# Variants of a minibinder against glutaredoxin

The target is glutaredoxin from Mesangiospermae.

Target sequence: MGSFLSSTKKIKQGKDMAIEKTKKLSTAAPVVVFSKTYCGYSKRVKQLLTQLGASFKVVELDEQTDIQGALAEWTSQSTVPNVFIGGKHIGGCDTVMDKHQRGVLLPLLTDAGALANSSA

Starting binder sequence: MSREEIKEKIKSSLKSGDFAFFKELEGAGIDTKNAKYESIRKVDDNDYAVQVKDEEGGTSIYTVRKEYGEIVKEAVKELQ

A model of the two together, with the target as the first chain:
């Protein structure tokens, strides 16, 4: 009984710590992109953000299985790119591209303080 | 702040691994410490992207105006 309870407590603590770490990372910059180095969709999002003049943080998940699991559970999105703007979960590549096409991505970046000209 | 003062602060960032000064160059509030400069690339006629990697927080991309990007390039070359 004690050994079983100790093992269950350790699993829950590890999961809770990964979620808290992931939440902290998601707010570490005005834009945070969870990515994988080989992912073409992640590259497209990074390229768009740079083209728009945004500053952003990239967290590569290639060997970060704890963060991958935390994102999937916390955001209900298991895919990369997984994009946060102003600490809010935006979504993946399709969502970011759609917001850009609709003319709402730049206001989101401005409000989050991701653009140099907007921080005045 | 003069161009030379900006260059010296950029050199200080490159040496120390504390990129807080880059917030003054681009205004995006990214706090990157214990980090190493990786690269700079031209984005368009007006902007450069400076890439910095830390050991735990991933990669930070600072998009800066061309005049500051040129100073970063000079600072990097002078420290090599």
């Amino acid at each position: 009984m004690g050994s079983f309870l100790s093992s269950t407590k350790k699993i829950k603590q590890g999961k809770d710590m990964a979620i808290e770490k992931t939440k902290k990372l998601s707010t570490a910059a005005p834009v945070v992109v969870f990515s994988k180095t080989y992912c073409g969709y992640s590259k497209r999002v990074k390229q768009l953000l740079t083209q728009l003049g945004a500053s952003f943080k990239v967290v590569e998940l290639d060997e970060q299985t704890d963060i991958q699991g935390a994102l999937a559970e916390w955001t209900s999105q298991s895919t990369v790119p997984n994009v946060f703007i102003g600490g809010k979960h935006i979504g993946g590549c399709d969502t970011v591209m759609d917001k850009h096409q609709r003319g709402v991505l730049l206001p989101l970046l401005t409000d989050a303080g991701a653009l140099a000209n907007s921080s005045a | 702040m003069s161009r030379e003062e900006i260059k010296e602060k950029i050199k200080s960032s490159l040496k120390s691994g504390d990129f807080a000064f880059f917030k003054e160059l681009e205004g995006a509030g990214i706090d990157t410490k214990n980090a190493k400069y990786e690269s700079i690339r031209k984005v368009d006629d007006n902007d450069y992207a400076v890439q910095v990697k830390d050991e735990e927080g991933g990669t930070s991309i600072y998009t800066v105006r061309k005049e500051y990007g040129e100073i970063v390039k000079e600072a990097v070359k002078e420290l090599q």

All structures and binding changes are predicted by a computational model rather than measured.

(1) Binder Gly58, in strand 3, grazes target Lys57 and Val58 and is changed to Ile. Against the starting design, Gly58 to Ile likely wins on binding by a wide margin and becomes the working design. Ile58 rests against target Lys57 and Val59, probably burying surface that glycine leaves exposed. Binder Asp54 loses its salt bridge to target Lys57, but the backbone of binder Asp31 gains a hydrogen bond to that lysine. Binder Val43 and Thr59 also settle against target Gln51 and Val58, respectively.

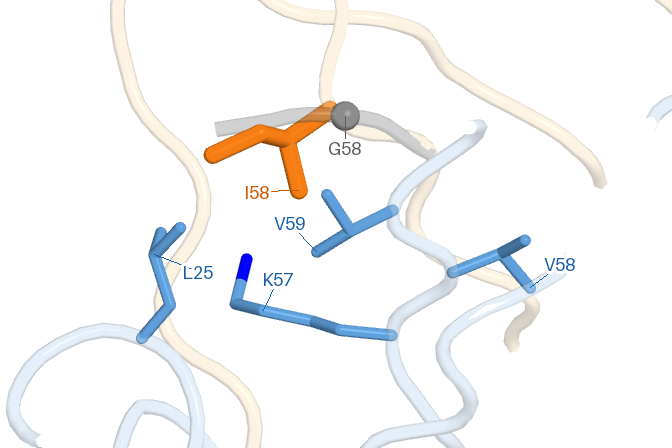
Gly58 to Ile, with the old residue gray, the new one orange, and target Leu25, Lys57, Val58 and Val59 blue. Throughout, dashed lines are the polar contacts of just the one model drawn; the text goes by what most predictions agree on, which may be fewer bonds.

(2) Binder Asp44 to Asn, in strand 1, accompanies Asp47 to Leu, in strand 2. Asp44 brushes target Gln51, while Asp47 has no lasting contact. Predicted recognition of the target is better, and both replacements enter the working design. Asn44 still brushes Gln51, and Leu47 lightly meets target Thr50, Gln51 and Gly53. Removing negative charge beside this uncharged patch may help, although neither replacement is tested alone.

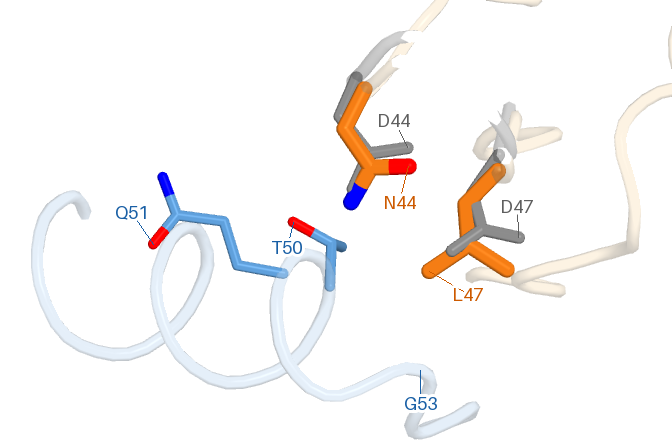
Asp44 to Asn and Asp47 to Leu, with target Thr50, Gln51 and Gly53.

(3) Binder Arg65, in strand 3, just reaches target Asn117. Arg65 to Met, compared with the working design, is predicted to preserve affinity and is not adopted. Methionine lies more fully against Asn117, but this contact apparently adds little.

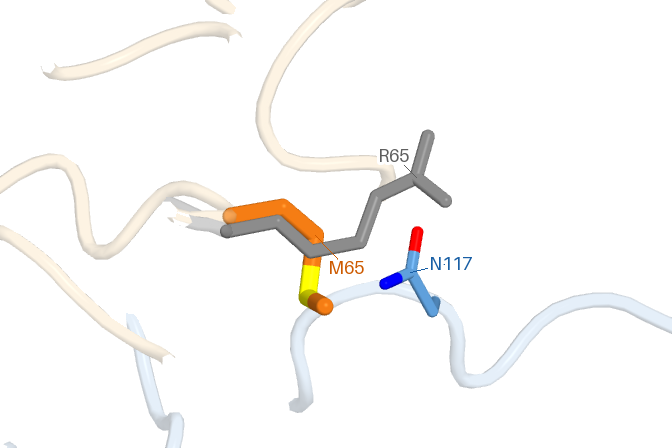
Arg65 to Met, with target Asn117.

(4) Binder Thr32, a loop residue skimming target Lys57, becomes Lys. The computed strength of binding shrinks sharply, and Thr32 stays. The new positive charge sits close to Lys57, suggesting repulsion. That target lysine also loses its packing with binder Ile30 and its hydrogen bond to the backbone of binder Asp31.

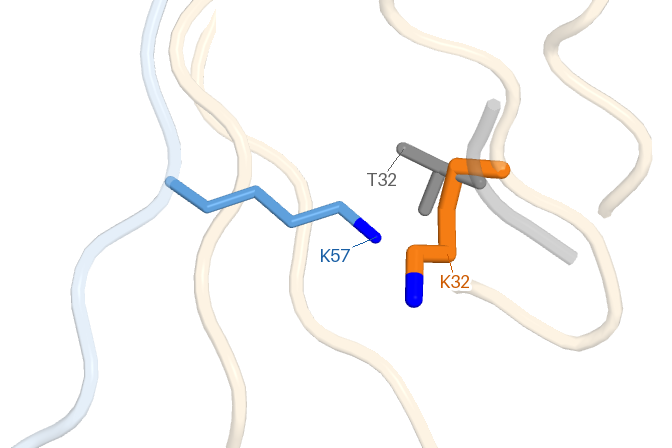
Thr32 to Lys, with target Lys57.

(5) Binder Ile61, in strand 3, shares a backbone hydrogen bond with target Phe56 and packs against it. Carrying Ile61 to Asn, the binder is impaired in modelled binding, so Ile61 remains. Asparagine keeps both interactions, and the contacts alone do not explain the loss. A polar amide probably suits the aromatic neighbor less well than a hydrocarbon does.

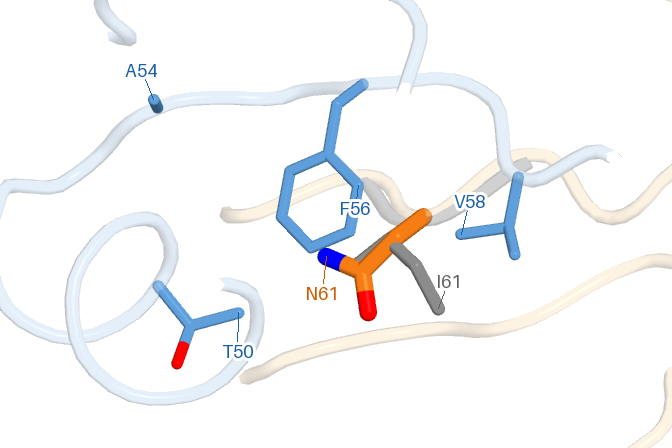
Ile61 to Asn, with target Thr50, Ala54, Phe56 and Val58.

(6) Binder Glu26 to His, in helix 2, is paired with Ile58 to Arg. Glu26 shares a backbone hydrogen bond with target Asn117, and Ile58 lies against target Lys57. The pair is a predicted loss for binding and is set aside. His26 now contacts target Ser55, while Arg58 meets target Leu25 and approaches the like charge of target Lys21. Binder Ile30 gains packing with target Ala29 and Pro30, but binder Asp31 loses its bond to Lys57. Either repulsion or the missing bond to Asn117 could contribute.

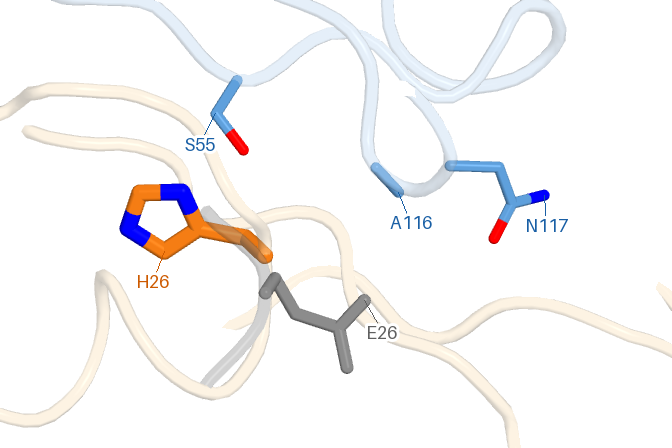
Glu26 to His, with target Ser55, Ala116 and Asn117.

(7) Binder Ile58 to Gly removes the side chain lying against target Lys57. Against the working design, it likely loses on binding, and Ile58 is kept. Glycine only grazes target Lys57 and Val58. Binder Asp54 regains its salt bridge to Lys57, while binder Ile30 and Asp31 lose their hold on it. The packing that isoleucine supports appears to be worth more than the salt bridge.

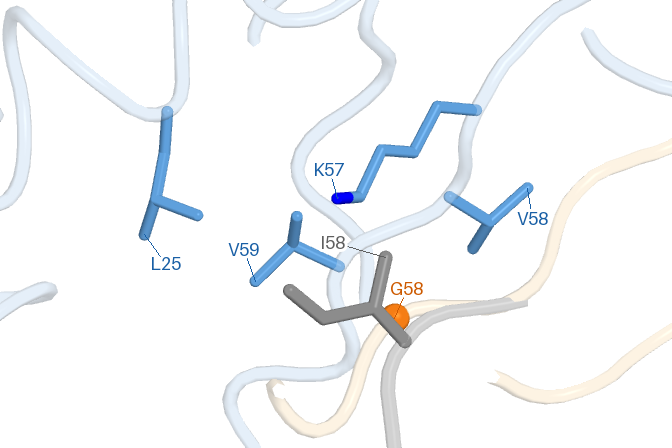
Ile58 to Gly, with target Leu25, Lys57, Val58 and Val59.

(8) Binder Arg41, in strand 1, hydrogen-bonds to target Thr50. In the Arg41 to Leu variant, predicted recognition is intact, and the working design stands. Leucine makes no persistent target contact, suggesting that the hydrogen bond contributes little.

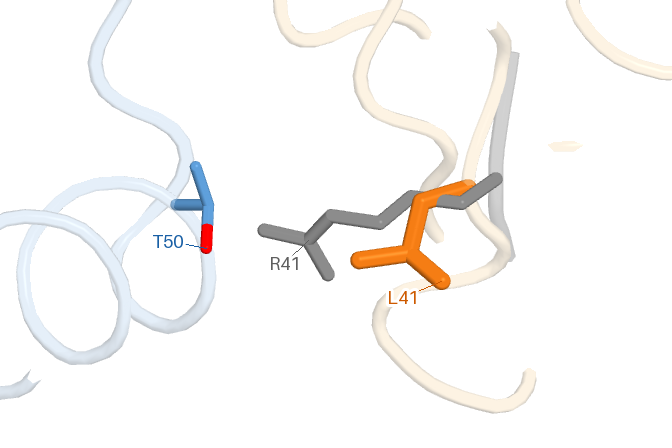
Arg41 to Leu, with target Thr50.

(9) Binder Arg41 to Phe exchanges the same partner of target Thr50 for an aromatic residue. It is predicted to preserve affinity and is not carried forward. The ring finds no stable partner, and new packing between binder Ile30 and target Ala29 brings no evident benefit.

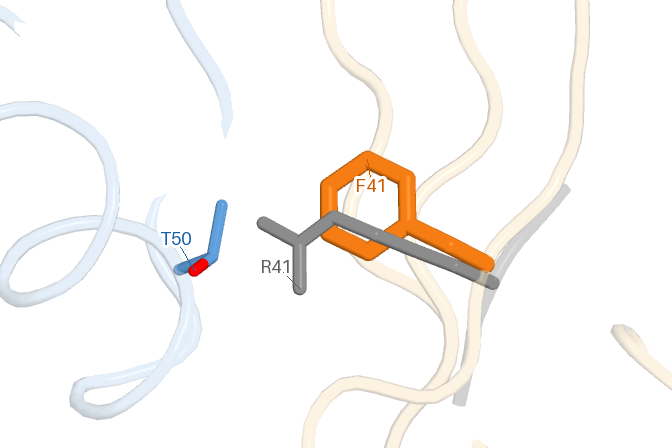
Arg41 to Phe, with target Thr50.

(10) Binder Ala49 to Tyr, in strand 2, accompanies Ile61 to Leu. Ala49 scarcely reaches target Thr50, while Ile61 packs and pairs backbones with target Phe56. The expected strength of binding shrinks greatly, and neither replacement is kept. Leu61 retains those interactions. Tyr49 hydrogen-bonds to the backbones of target Leu49 and Ala54 and presses against target Thr50, Ala54 and Phe56. Binder Ile30 leaves target Phe56 and Lys57 for Ala29, binder Asp31 engages target Ala28, and binder Val43 loses target Gln51. The bulky tyrosine may displace its neighbors, though leucine could share responsibility.

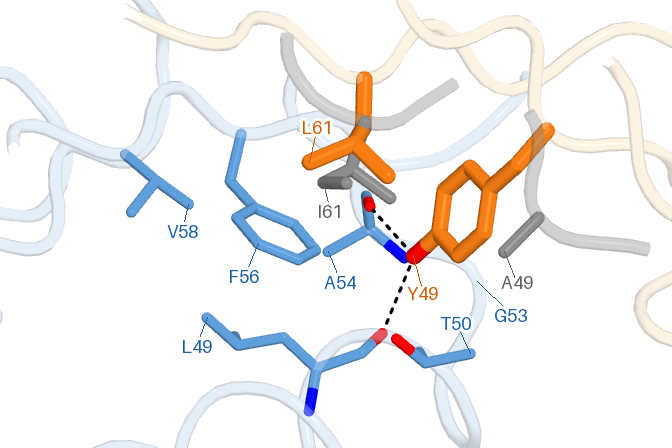
Ala49 to Tyr and Ile61 to Leu, with target Leu49, Thr50, Ala54 and Phe56.

(11) Binder Thr59, in strand 3, shares a backbone hydrogen bond with target Val58. Thr59 to Ile likely ties with the working design on predicted binding and is not adopted. Isoleucine keeps the bond and adds packing against Val58, so the backbone may matter more here than the side chain.

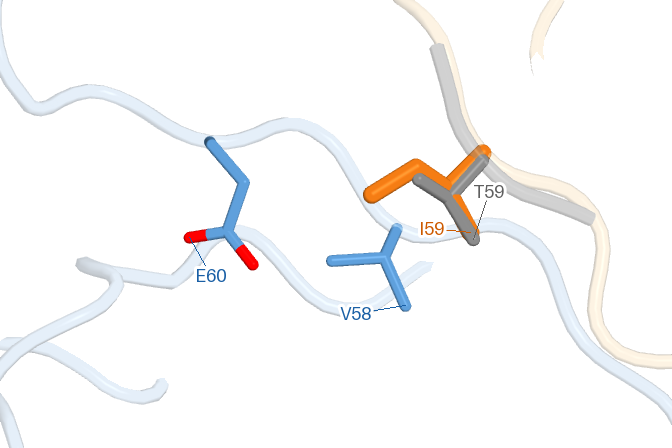
Thr59 to Ile, with target Val58 and Glu60.

(12) Binder Ala28, in a loop, lightly touches target Ser55, Gly113 and Ala114. In the Ala28 to Gln variant, modelled recognition is intact, and alanine stays. Glutamine hydrogen-bonds to Ser55 and lies against target Ser55, Leu115 and Ala116. The cost of ordering a flexible, hydrated side chain may offset these contacts.

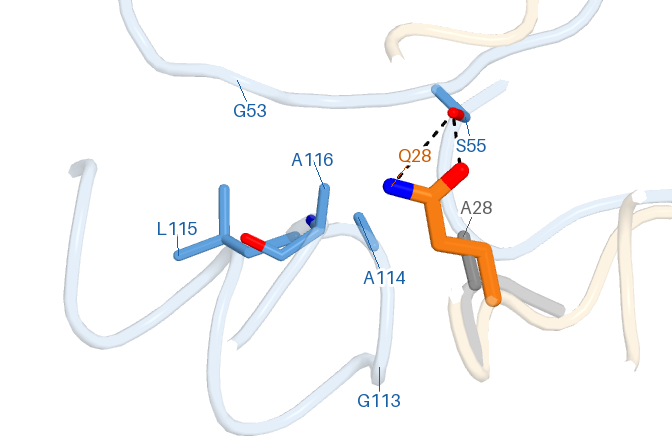
Ala28 to Gln, with target Ser55, Gly113, Ala114, Leu115 and Ala116.

(13) Binder Val43 to Leu, in strand 1, is combined with Ile61 to Tyr. Val43 rests against target Thr50 and Gln51, and Ile61 against its backbone partner, target Phe56. The combination is predicted to reduce affinity greatly and is dropped. Leu43 keeps only Thr50, Tyr61 retains Phe56 and adds target Val58, binder Ile30 gains target Ala29, and binder Thr32 hydrogen-bonds to target Lys57. Despite these additions, either larger side chain may disturb a close fit.

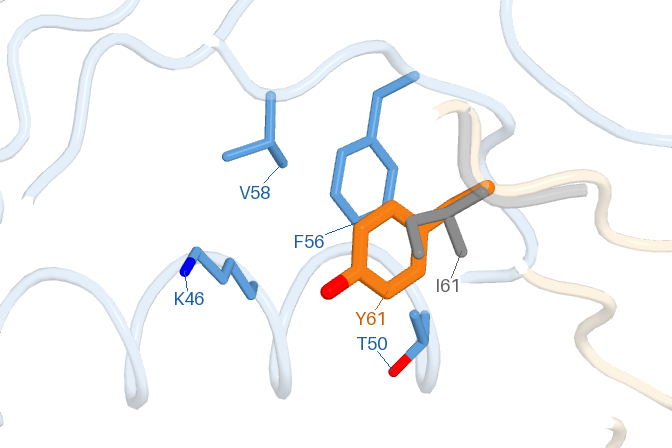
Ile61 to Tyr, with target Lys46, Thr50, Phe56 and Val58.

(14) Binder Ala28 to Gly and Arg65 to Gly remove side chains that skim the target, the former at Ser55, Gly113 and Ala114 and the latter at Asn117. Carrying both, the binder is essentially unchanged in computed binding, and the working design stands. Gly28 brushes target Gly113, Ala114 and Leu115, while Gly65 has no lasting contact. Both side chains appear dispensable for binding.

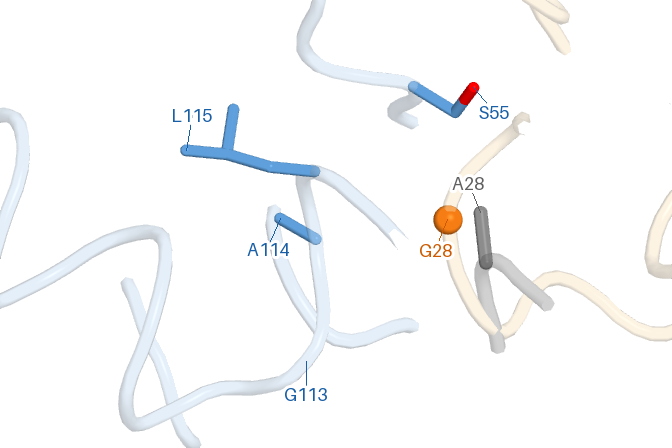
Ala28 to Gly, with target Ser55, Gly113, Ala114 and Leu115.

(15) Binder Thr32, in marginal contact with target Lys57, becomes Val. The replacement is binding-neutral in the prediction and is not kept. Valine touches Lys57 just as lightly, while binder Ile30 and Asp31 lose their contacts with it. Thr32 to Lys loses the same contacts, so its penalty more likely reflects the lysine's charge or length.

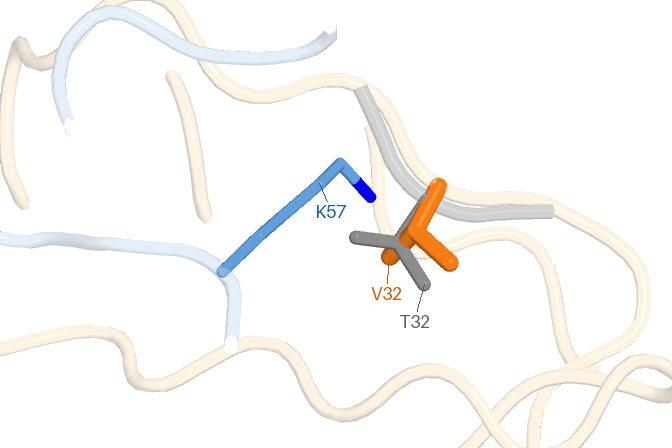
Thr32 to Val, with target Lys57.

(16) Binder Gly27 to Leu, in a loop, accompanies Thr63 to Asn, in strand 3. Gly27 grazes target Gly113. Thr63 sits against target Gly53, hydrogen-bonds to the backbone of target Ala54, and bonds through its own backbone to target Ser55. The pair likely loses heavily on binding and is set aside. Asn63 keeps these interactions and adds packing with Ala54, while Leu27 skims target Gly113, Leu115 and Asn117. Binder Ile30 and Thr32 gain contacts with target Ala29 and Lys57, respectively. The contacts do not explain the loss; the loop may need glycine's flexibility, or the strand may prefer threonine.

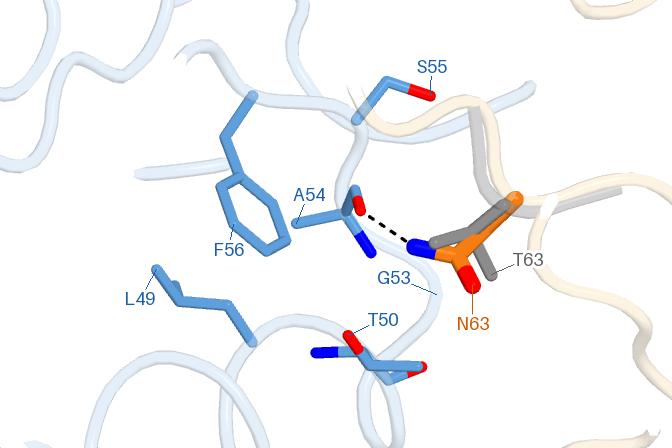
Thr63 to Asn, with target Gly53, Ala54, Ser55 and Phe56.

(17) Binder Arg41 to Lys alters the hydrogen-bond partner of target Thr50. Predicted recognition is intact, and Arg41 remains. Lysine keeps the charge but makes no sustained contact. Together with the leucine and phenylalanine variants, this suggests that neither charge nor bond is needed.

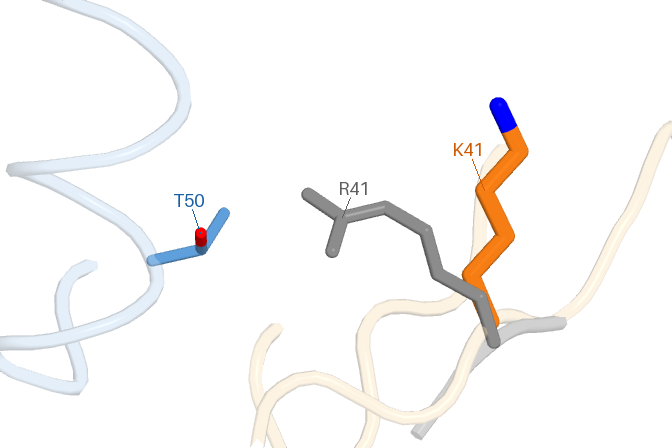
Arg41 to Lys, with target Thr50.

(18) Binder Ser60, in strand 3, hydrogen-bonds to target Lys57. Ser60 to Leu is predicted to reduce affinity relative to the working design and is not adopted. Leucine packs against Lys57 instead, binder Asp31 loses its bond to that lysine, and binder Ile30 gains target Ala29. The lysine's charged tip probably prefers a small polar partner here.

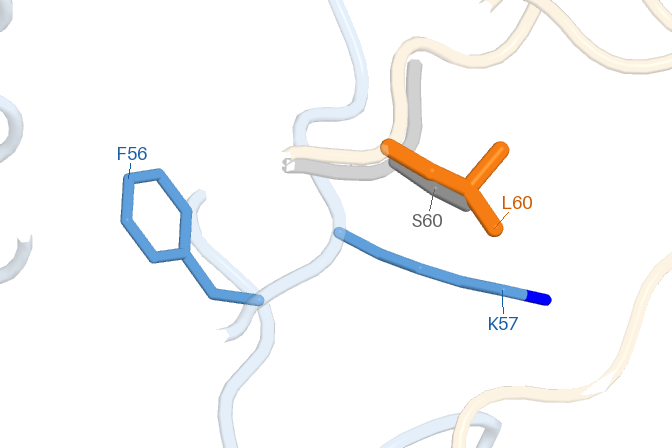
Ser60 to Leu, with target Phe56 and Lys57.

The best design overall is variant 2, carrying Gly58 to Ile, Asp44 to Asn and Asp47 to Leu. It is predicted to bind far better than the start, and its interface is modelled with confidence.

Final binder sequence: MSREEIKEKIKSSLKSGDFAFFKELEGAGIDTKNAKYESIRKVNDNLYAVQVKDEEGITSIYTVRKEYGEIVKEAVKELQ

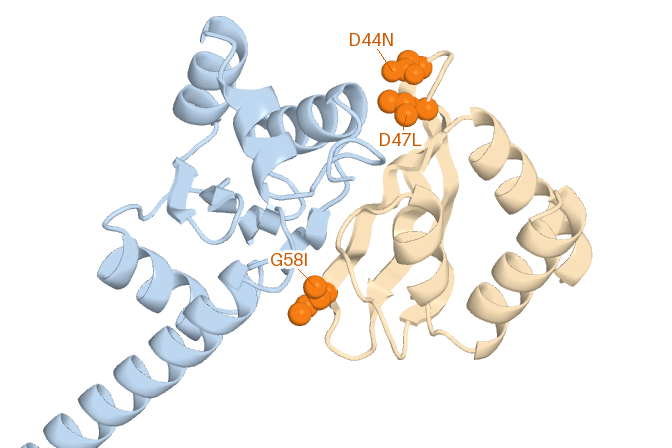
The final complex, with the target pale blue, the binder pale orange, and side chains that differ from the start as orange spheres.

The predictions favor a binder strand that pairs with target Val58 and Phe56 through the backbones of binder positions 59 and 61. Along it, they favor hydrophobic isoleucine at 58 and 61 and a small hydrogen-bonding serine at 60, so that target Lys57 receives both packing and polar partners. The favored design also retains binder Ile30, Asp31, Val43 and Thr63 at the interface, with uncharged residues at 44 and 47, supported only as a pair. Binder positions 28, 41, 59 and 65 tolerate the replacements tried.

The predictions disfavor positive charge at binder position 32, glycine at 58, leucine at 60 and a polar amide at 61. Paired replacements also caution, less specifically, against arginine at 58, asparagine at 63 and extra bulk at 27, 43, 49 or 61, even where new contacts form.